The target is a TonB C-terminal domain-containing protein from Janthinobacterium.

Target sequence: MPYRLSPSSAGSLLATNCLAILLAGCHTATPAPLSTPAVRVPASMPAGCTPPAWPLGEKRRGAQGRVTLHFTVEADGKVSAAAVIRSSGYPALDEAARDALARCTFQPETLDGKPVASKVIMPYQWINE

Starting minibinder sequence: SITPAYKEVDSQGRPYWAVRDEKGRVIPLEPGKKYLVRINGFLVEIVFKDGEIPEPVIQQNDQ

All structures here are computed models, and all binding outcomes are predictions drawn from them, not measurements.

Binding by the Q59R mutant is predicted to surpass that of the starting design. Binder position 59 lies in a strand that pairs with a target strand, and glutamine and arginine both rest against target I127. No new contact explains the gain. Q59R is carried forward into the parent sequence, meaning the best design so far.

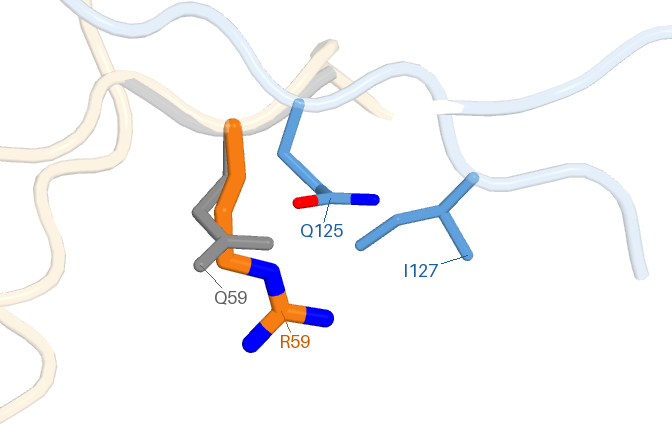
Q59R beside target Q125 and I127, with the old side chain in gray, the new one in orange and target residues in blue. Each close-up shows one of several predicted models, with close polar atoms joined by dashes; the discussion ignores those that don't recur across predictions.

If I2F and R59I are tested together, they should come out ahead of the parent sequence. At binder loop position 2, phenylalanine touches the same target residues as isoleucine: A43, S44, M45, F106, V120 and M122. Its ring may fill this largely nonpolar patch better. Binder I59 keeps target I127 and adds Q125, while binder Q60 gains hydrogen bonds to the backbone of target P52 and I127. Neither replacement can take sole credit, and both are kept.

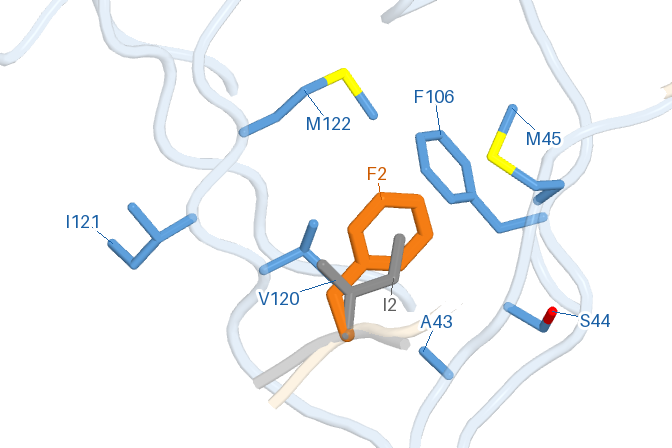
I2F among target A43, S44, M45, F106, V120 and M122.

The I58S mutant is predicted to be a far weaker binder than the parent sequence. Binder I58 pairs its backbone with target P123 and Q125 and sets its side chain against M45, M122 and Y124. With serine, the binder cannot be placed reliably. A small polar side chain probably leaves this hydrophobic site poorly filled.

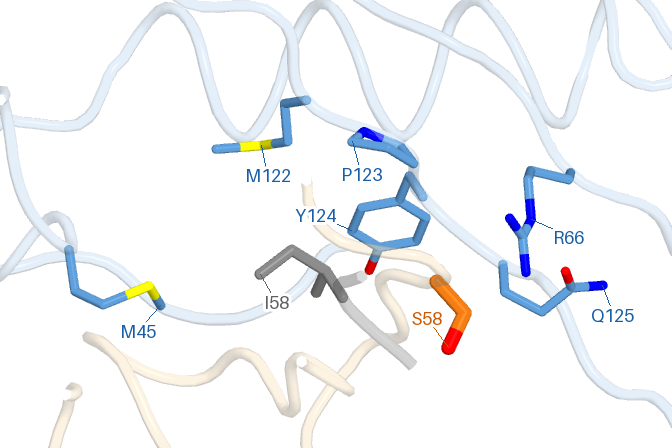
I58S laid onto the parent pose, near target M45, M122 and Y124.

For N40L with V57F, the computed verdict is strongly detrimental. In the parent, loop residue N40 hydrogen bonds to the backbone of target P46 and touches A47, while the binder's strand residue V57 lies against target R66 and P123. Leucine cannot supply that hydrogen bond, and phenylalanine adds bulk, but the mutant yields no dependable structure to show which matters.

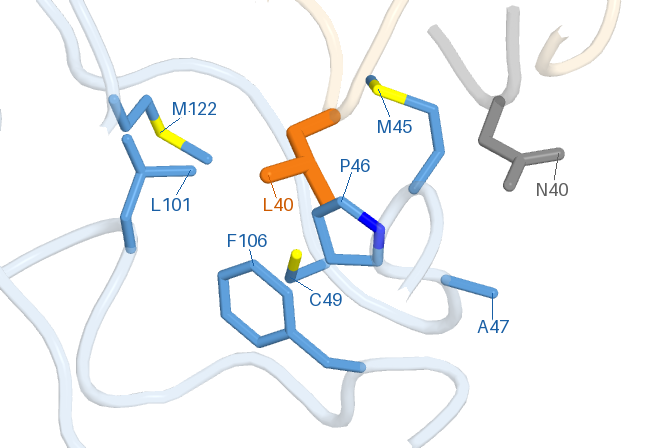
N40L laid onto the parent pose, near target M45, P46 and A47.

After G41L and I58L, the predicted affinity for the target is much lower. Binder L41 packs against target P51, which the loop glycine only grazes, and binder L58 keeps the isoleucine's partners while adding target L101. Further along, binder D62 gains a salt bridge to target K59, but binder Q60 loses its hydrogen bonds to target P52 and I127. Extra contacts at the replaced positions do not guarantee a better interface.

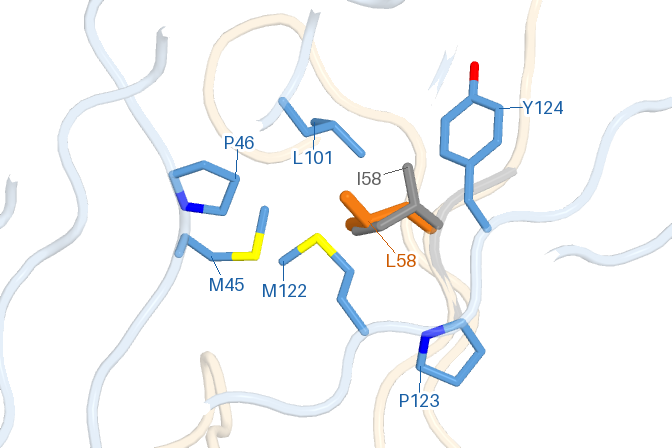
I58L among target M45, L101, M122 and Y124.

The modeled grip of the mutant carrying F2R and G41A loosens greatly. Arginine keeps no stable hold on the patch that binder F2 covers, plausibly because its charge suits that nonpolar surface poorly. The binder shifts, and its T3 parts from target P42, A43 and S44. Binder A41 only brushes target C49, T50 and P51, and its share of the loss is unknown.

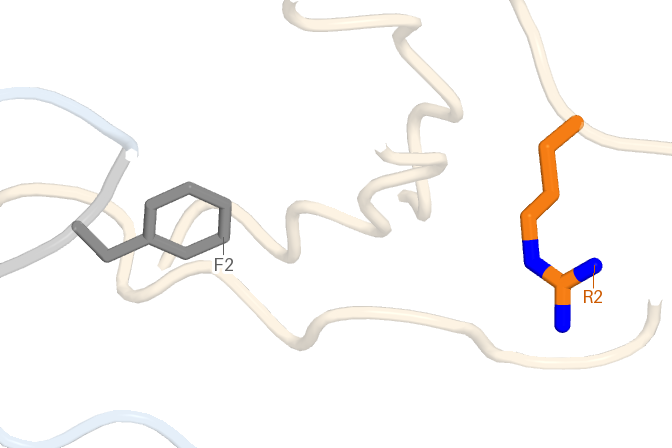
F2R with the parent laid onto the new pose and no target residue near enough to draw.

Binding by the mutant with F42H and I53L is predicted to trail far behind that of the parent sequence. The binder's strand residue F42 spans target M45, P46, C49, T50, P51 and L101, whereas the smaller, more polar histidine reaches only M45 and P51. Binder loop position 53 goes from skimming target P42 to packing against it. The shrunken footprint at 42 is a likely cause, though the pair does not isolate it.

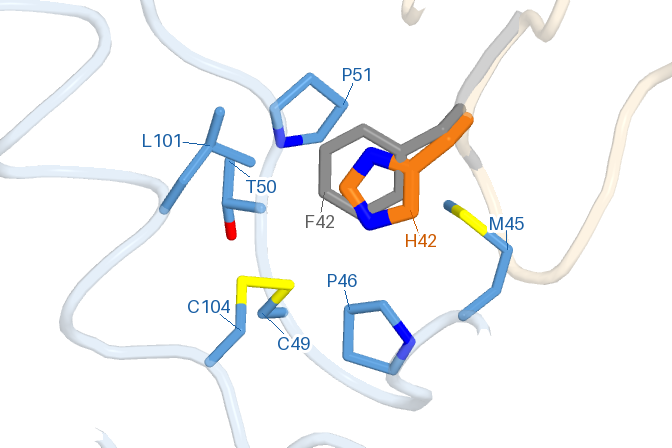
F42H among target M45, P46, C49, T50, P51 and L101.

If N40I and V44K are tested together, they are expected to finish far behind the parent sequence. Isoleucine removes the amide that bonds to the backbone of target P46, and lysine puts a charge where the binder's strand residue V44 meets target M45. Either could hurt, and the modeled complex is too uncertain to reveal new contacts.

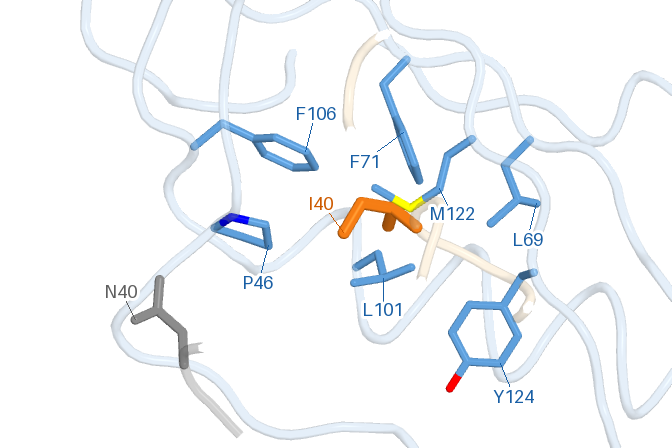
N40I laid onto the parent pose, with target P46, L101, F106 and M122.

The P15E mutant is about the same as the parent sequence in predicted binding. Neither proline nor glutamate at this binder strand position makes lasting contact with the target, which probably explains why so different a side chain matters so little. The parent keeps P15.

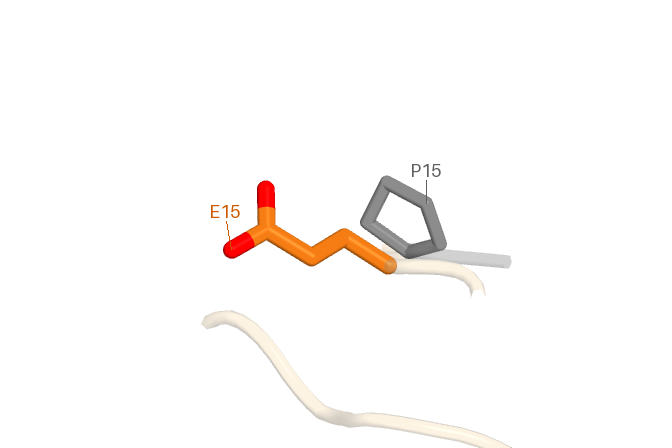
P15E, with no target residue close enough to show.

For S1M with Q60F, the predicted effect is severely detrimental. Binder S1 bonds to target A43 and K119 through its backbone alone. Binder Q60 pairs with target Q125 and I127, packs against Y124 and W126, and hydrogen bonds to Y124 and the P52 backbone. Phenylalanine cannot reproduce an amide's hydrogen bonds, but no trustworthy bound arrangement emerges, and S1M may contribute too.

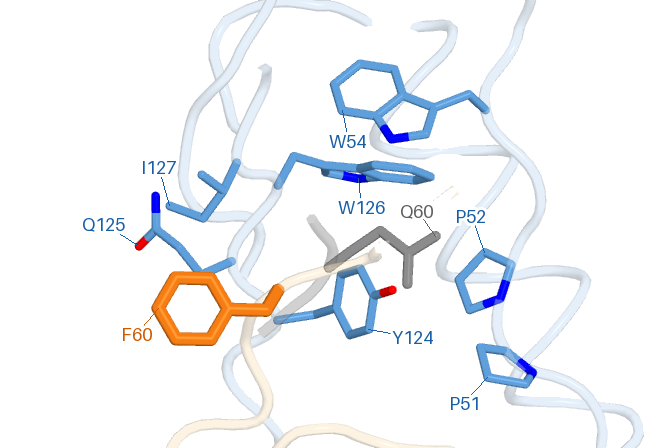
Q60F among target P52, W54, Y124 and W126.

After F42L, the computed affinity for the target is lower. Leucine retains target M45, P46, C49 and P51 but gives up T50 and L101. Hydrophobic character alone seems insufficient here. As the histidine mutant also suggests, this surface appears to favor a broad nonpolar ring.

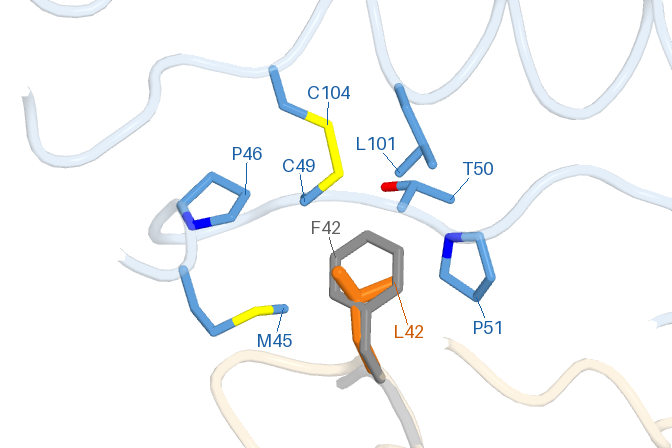
F42L beside target M45, P46, C49, T50, P51 and L101.

The grip of the I58R mutant is predicted to loosen sharply. Arginine touches only target Q125, abandoning the packing on M45, M122 and Y124 as well as the backbone pairing at this position. Binder P4 also loses target M45. Like serine, a long charged side chain seems a poor match for a site that accommodates compact, nonpolar isoleucine.

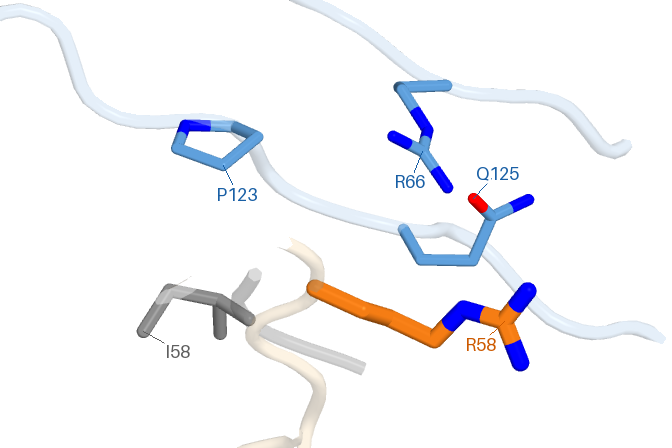
I58R with the parent laid onto the new pose, near target R66, P123 and Q125.

Modeled binding by the P4Q mutant falls far short of that of the parent sequence. The binder's loop proline rests on target M45, while glutamine finds no consistent partner. The pose moves, and binder F2 comes away from target A43, S44 and M45. Proline restricts the backbone, so it may help hold this loop in position.

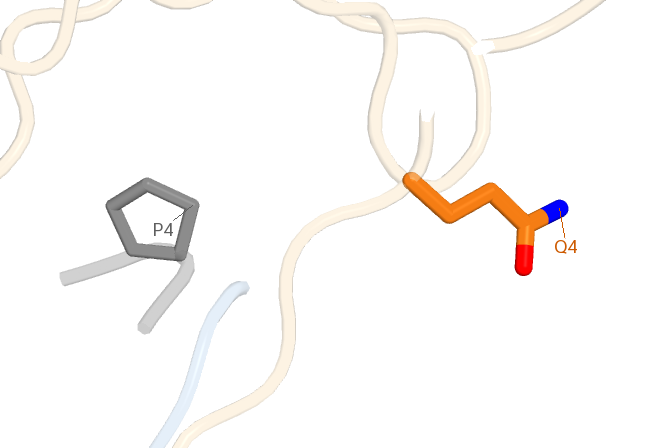
P4Q with the parent laid onto the new pose and no target residue within drawing range.

If N40M and V57I are tested together, the prediction puts them far behind the parent sequence. Binder M40 touches target M45, P46 and A47 but lacks the hydrogen bond to P46, while binder I57 keeps valine's partners, target R66 and P123. Binder F42 also loses target P46. Leucine, isoleucine and methionine at 40 all accompany large losses, which suggests that the amide matters, although each comes with a second replacement.

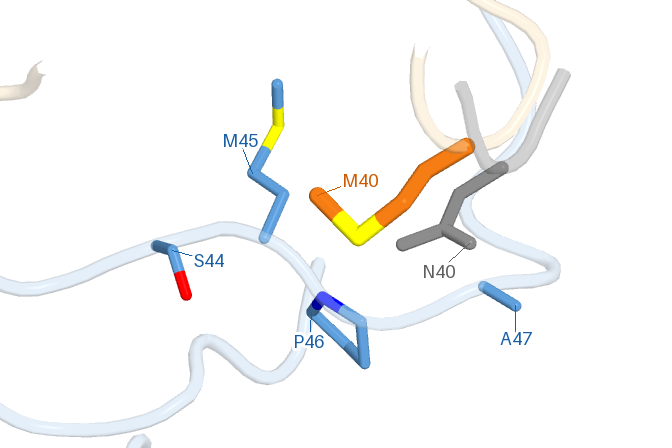
N40M beside target S44, M45, P46 and A47.

The mutant combining G41L and I58Y is expected to be a much weaker binder than the parent sequence. No convincing placement on the target is found. Tyrosine may be too large for the space that isoleucine occupies by target M45, M122 and Y124, and leucine may strain the binder loop where glycine skims target P51. The two effects cannot be separated.

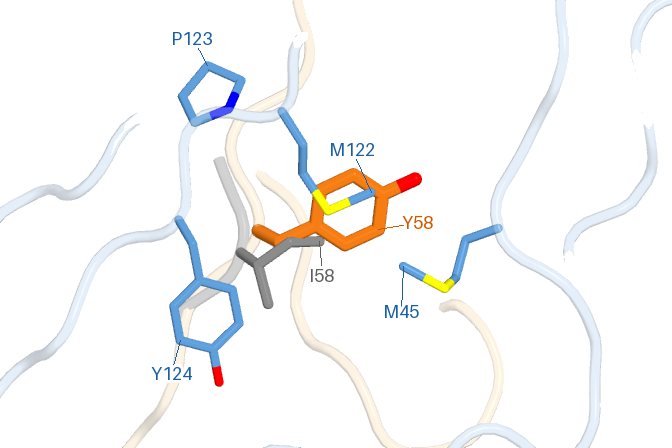
I58Y among target M45, M122, P123 and Y124.

For D62R, the computed verdict is beneficial. Aspartate in the binder's terminal loop hardly reaches target W54. Arginine packs against target K59, N128 and E129, hydrogen bonds to N128, and pairs its backbone with I127. Binder N61 meanwhile trades packing on target I127 for a backbone hydrogen bond to target W54. The gain plausibly comes from longer strand pairing and a positive side chain near acidic target E129, although no salt bridge is seen. D62R joins the parent sequence.

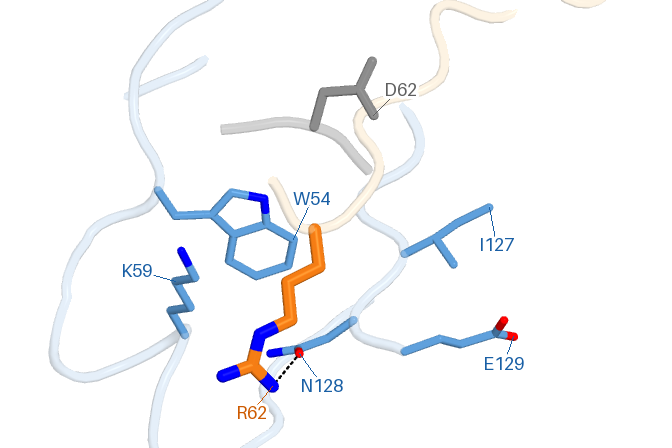
D62R with the earlier binder laid onto the new pose, near target W54, K59, I127, N128 and E129.

After V57E, the predicted affinity is lower than that of the updated parent. Glutamate keeps valine's contacts with target R66 and P123, adds Q125, and forms a salt bridge with R66. These contacts do not explain the loss. Perhaps the charge pair fails to repay the cost of shedding water and of losing valine's preference for a strand.

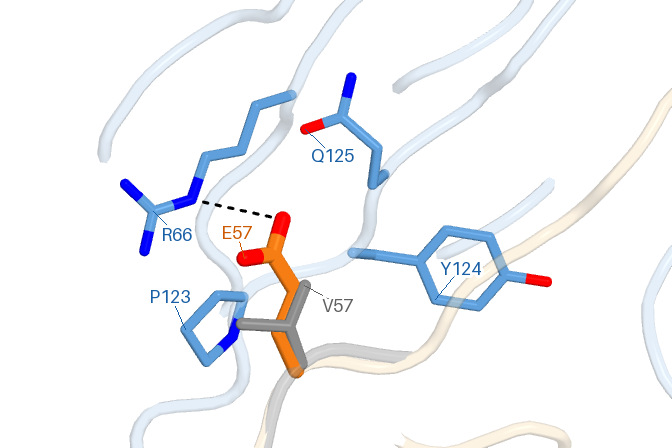
V57E beside target R66, P123 and Q125.

The computed grip of the P4Y mutant loosens greatly. Tyrosine loses proline's contact with target M45 and settles nowhere else on the target. Binder W17 and P56 pick up target M45, but binder S1 and F2 both lose target A43. Together with P4Q, this suggests that the loop depends on proline's particular shape.

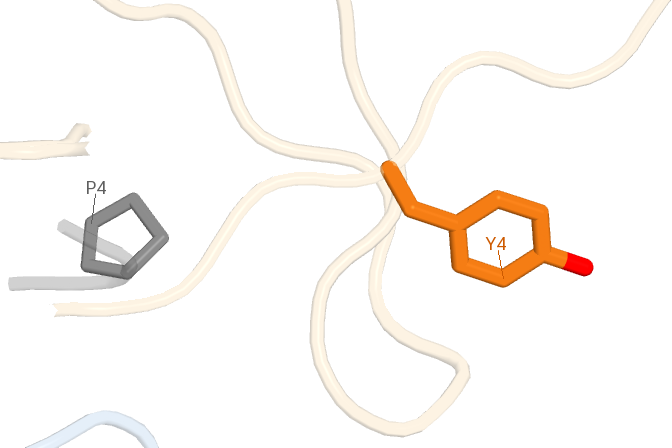
P4Y with the parent laid onto the new pose and no target residue close enough to appear.

Binding by the mutant with F2I and I58V is predicted to trail that of the parent sequence. Binder I2 keeps most of phenylalanine's partners but misses target M122. Binder V58 preserves the backbone pairing and touches target M122 and Y124, but no longer M45. Both side chains are smaller yet still nonpolar, which may explain why the loss is milder than in the mutants with arginine at either position.

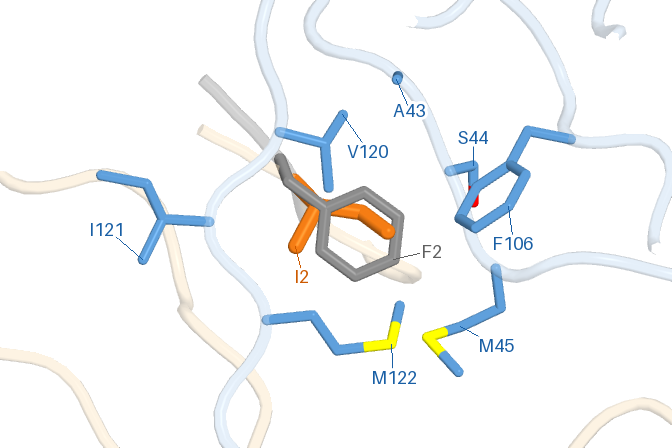
F2I among target A43, S44, M45, F106, V120 and M122.

The best design overall carries I2F, Q59I (by way of R59) and D62R, and is predicted to bind far better than the starting design.

Final sequence: SFTPAYKEVDSQGRPYWAVRDEKGRVIPLEPGKKYLVRINGFLVEIVFKDGEIPEPVIIQNRQ

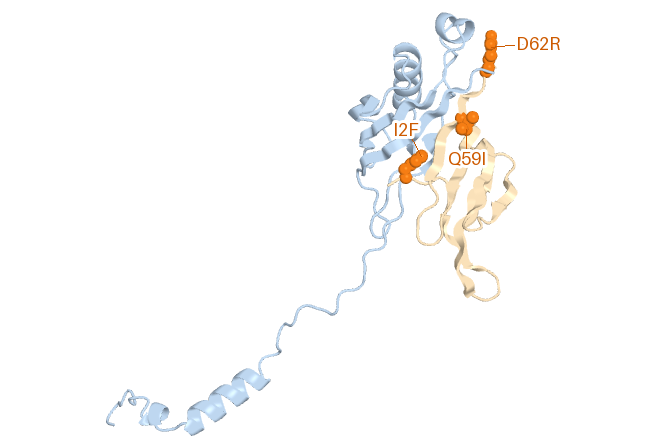
The whole final complex, with the target in pale blue, the binder in pale orange and side chains that differ from the start as orange spheres.

The predictions favor a binder that pairs a strand with target P123, Q125 and I127 and surrounds target M45 with nonpolar side chains. Along that binder strand and the loop after it, they prefer valine at 57, isoleucine filling the hydrophobic site at 58, a hydrogen-bonding glutamine at 60, and arginine at 62 reaching target N128 and E129. Elsewhere in the binder, they favor broad nonpolar rings at 2 and 42, proline at 4, and asparagine at 40 bonding to the target backbone. Isoleucine at 59 belongs to the best combination, though its advantage, like the exact preferences at 2, 40 and 60, rests on paired replacements.

The models argue against polar or charged side chains at binder position 58, and probably at 2, 42 and 44. They also disfavor shrinking F42 or replacing P4, and every mutant that enlarges G41 fares badly, though always alongside another change. An added contact or salt bridge is not enough by itself: the favored designs extend the interface while keeping its hydrophobic packing and backbone pairing intact.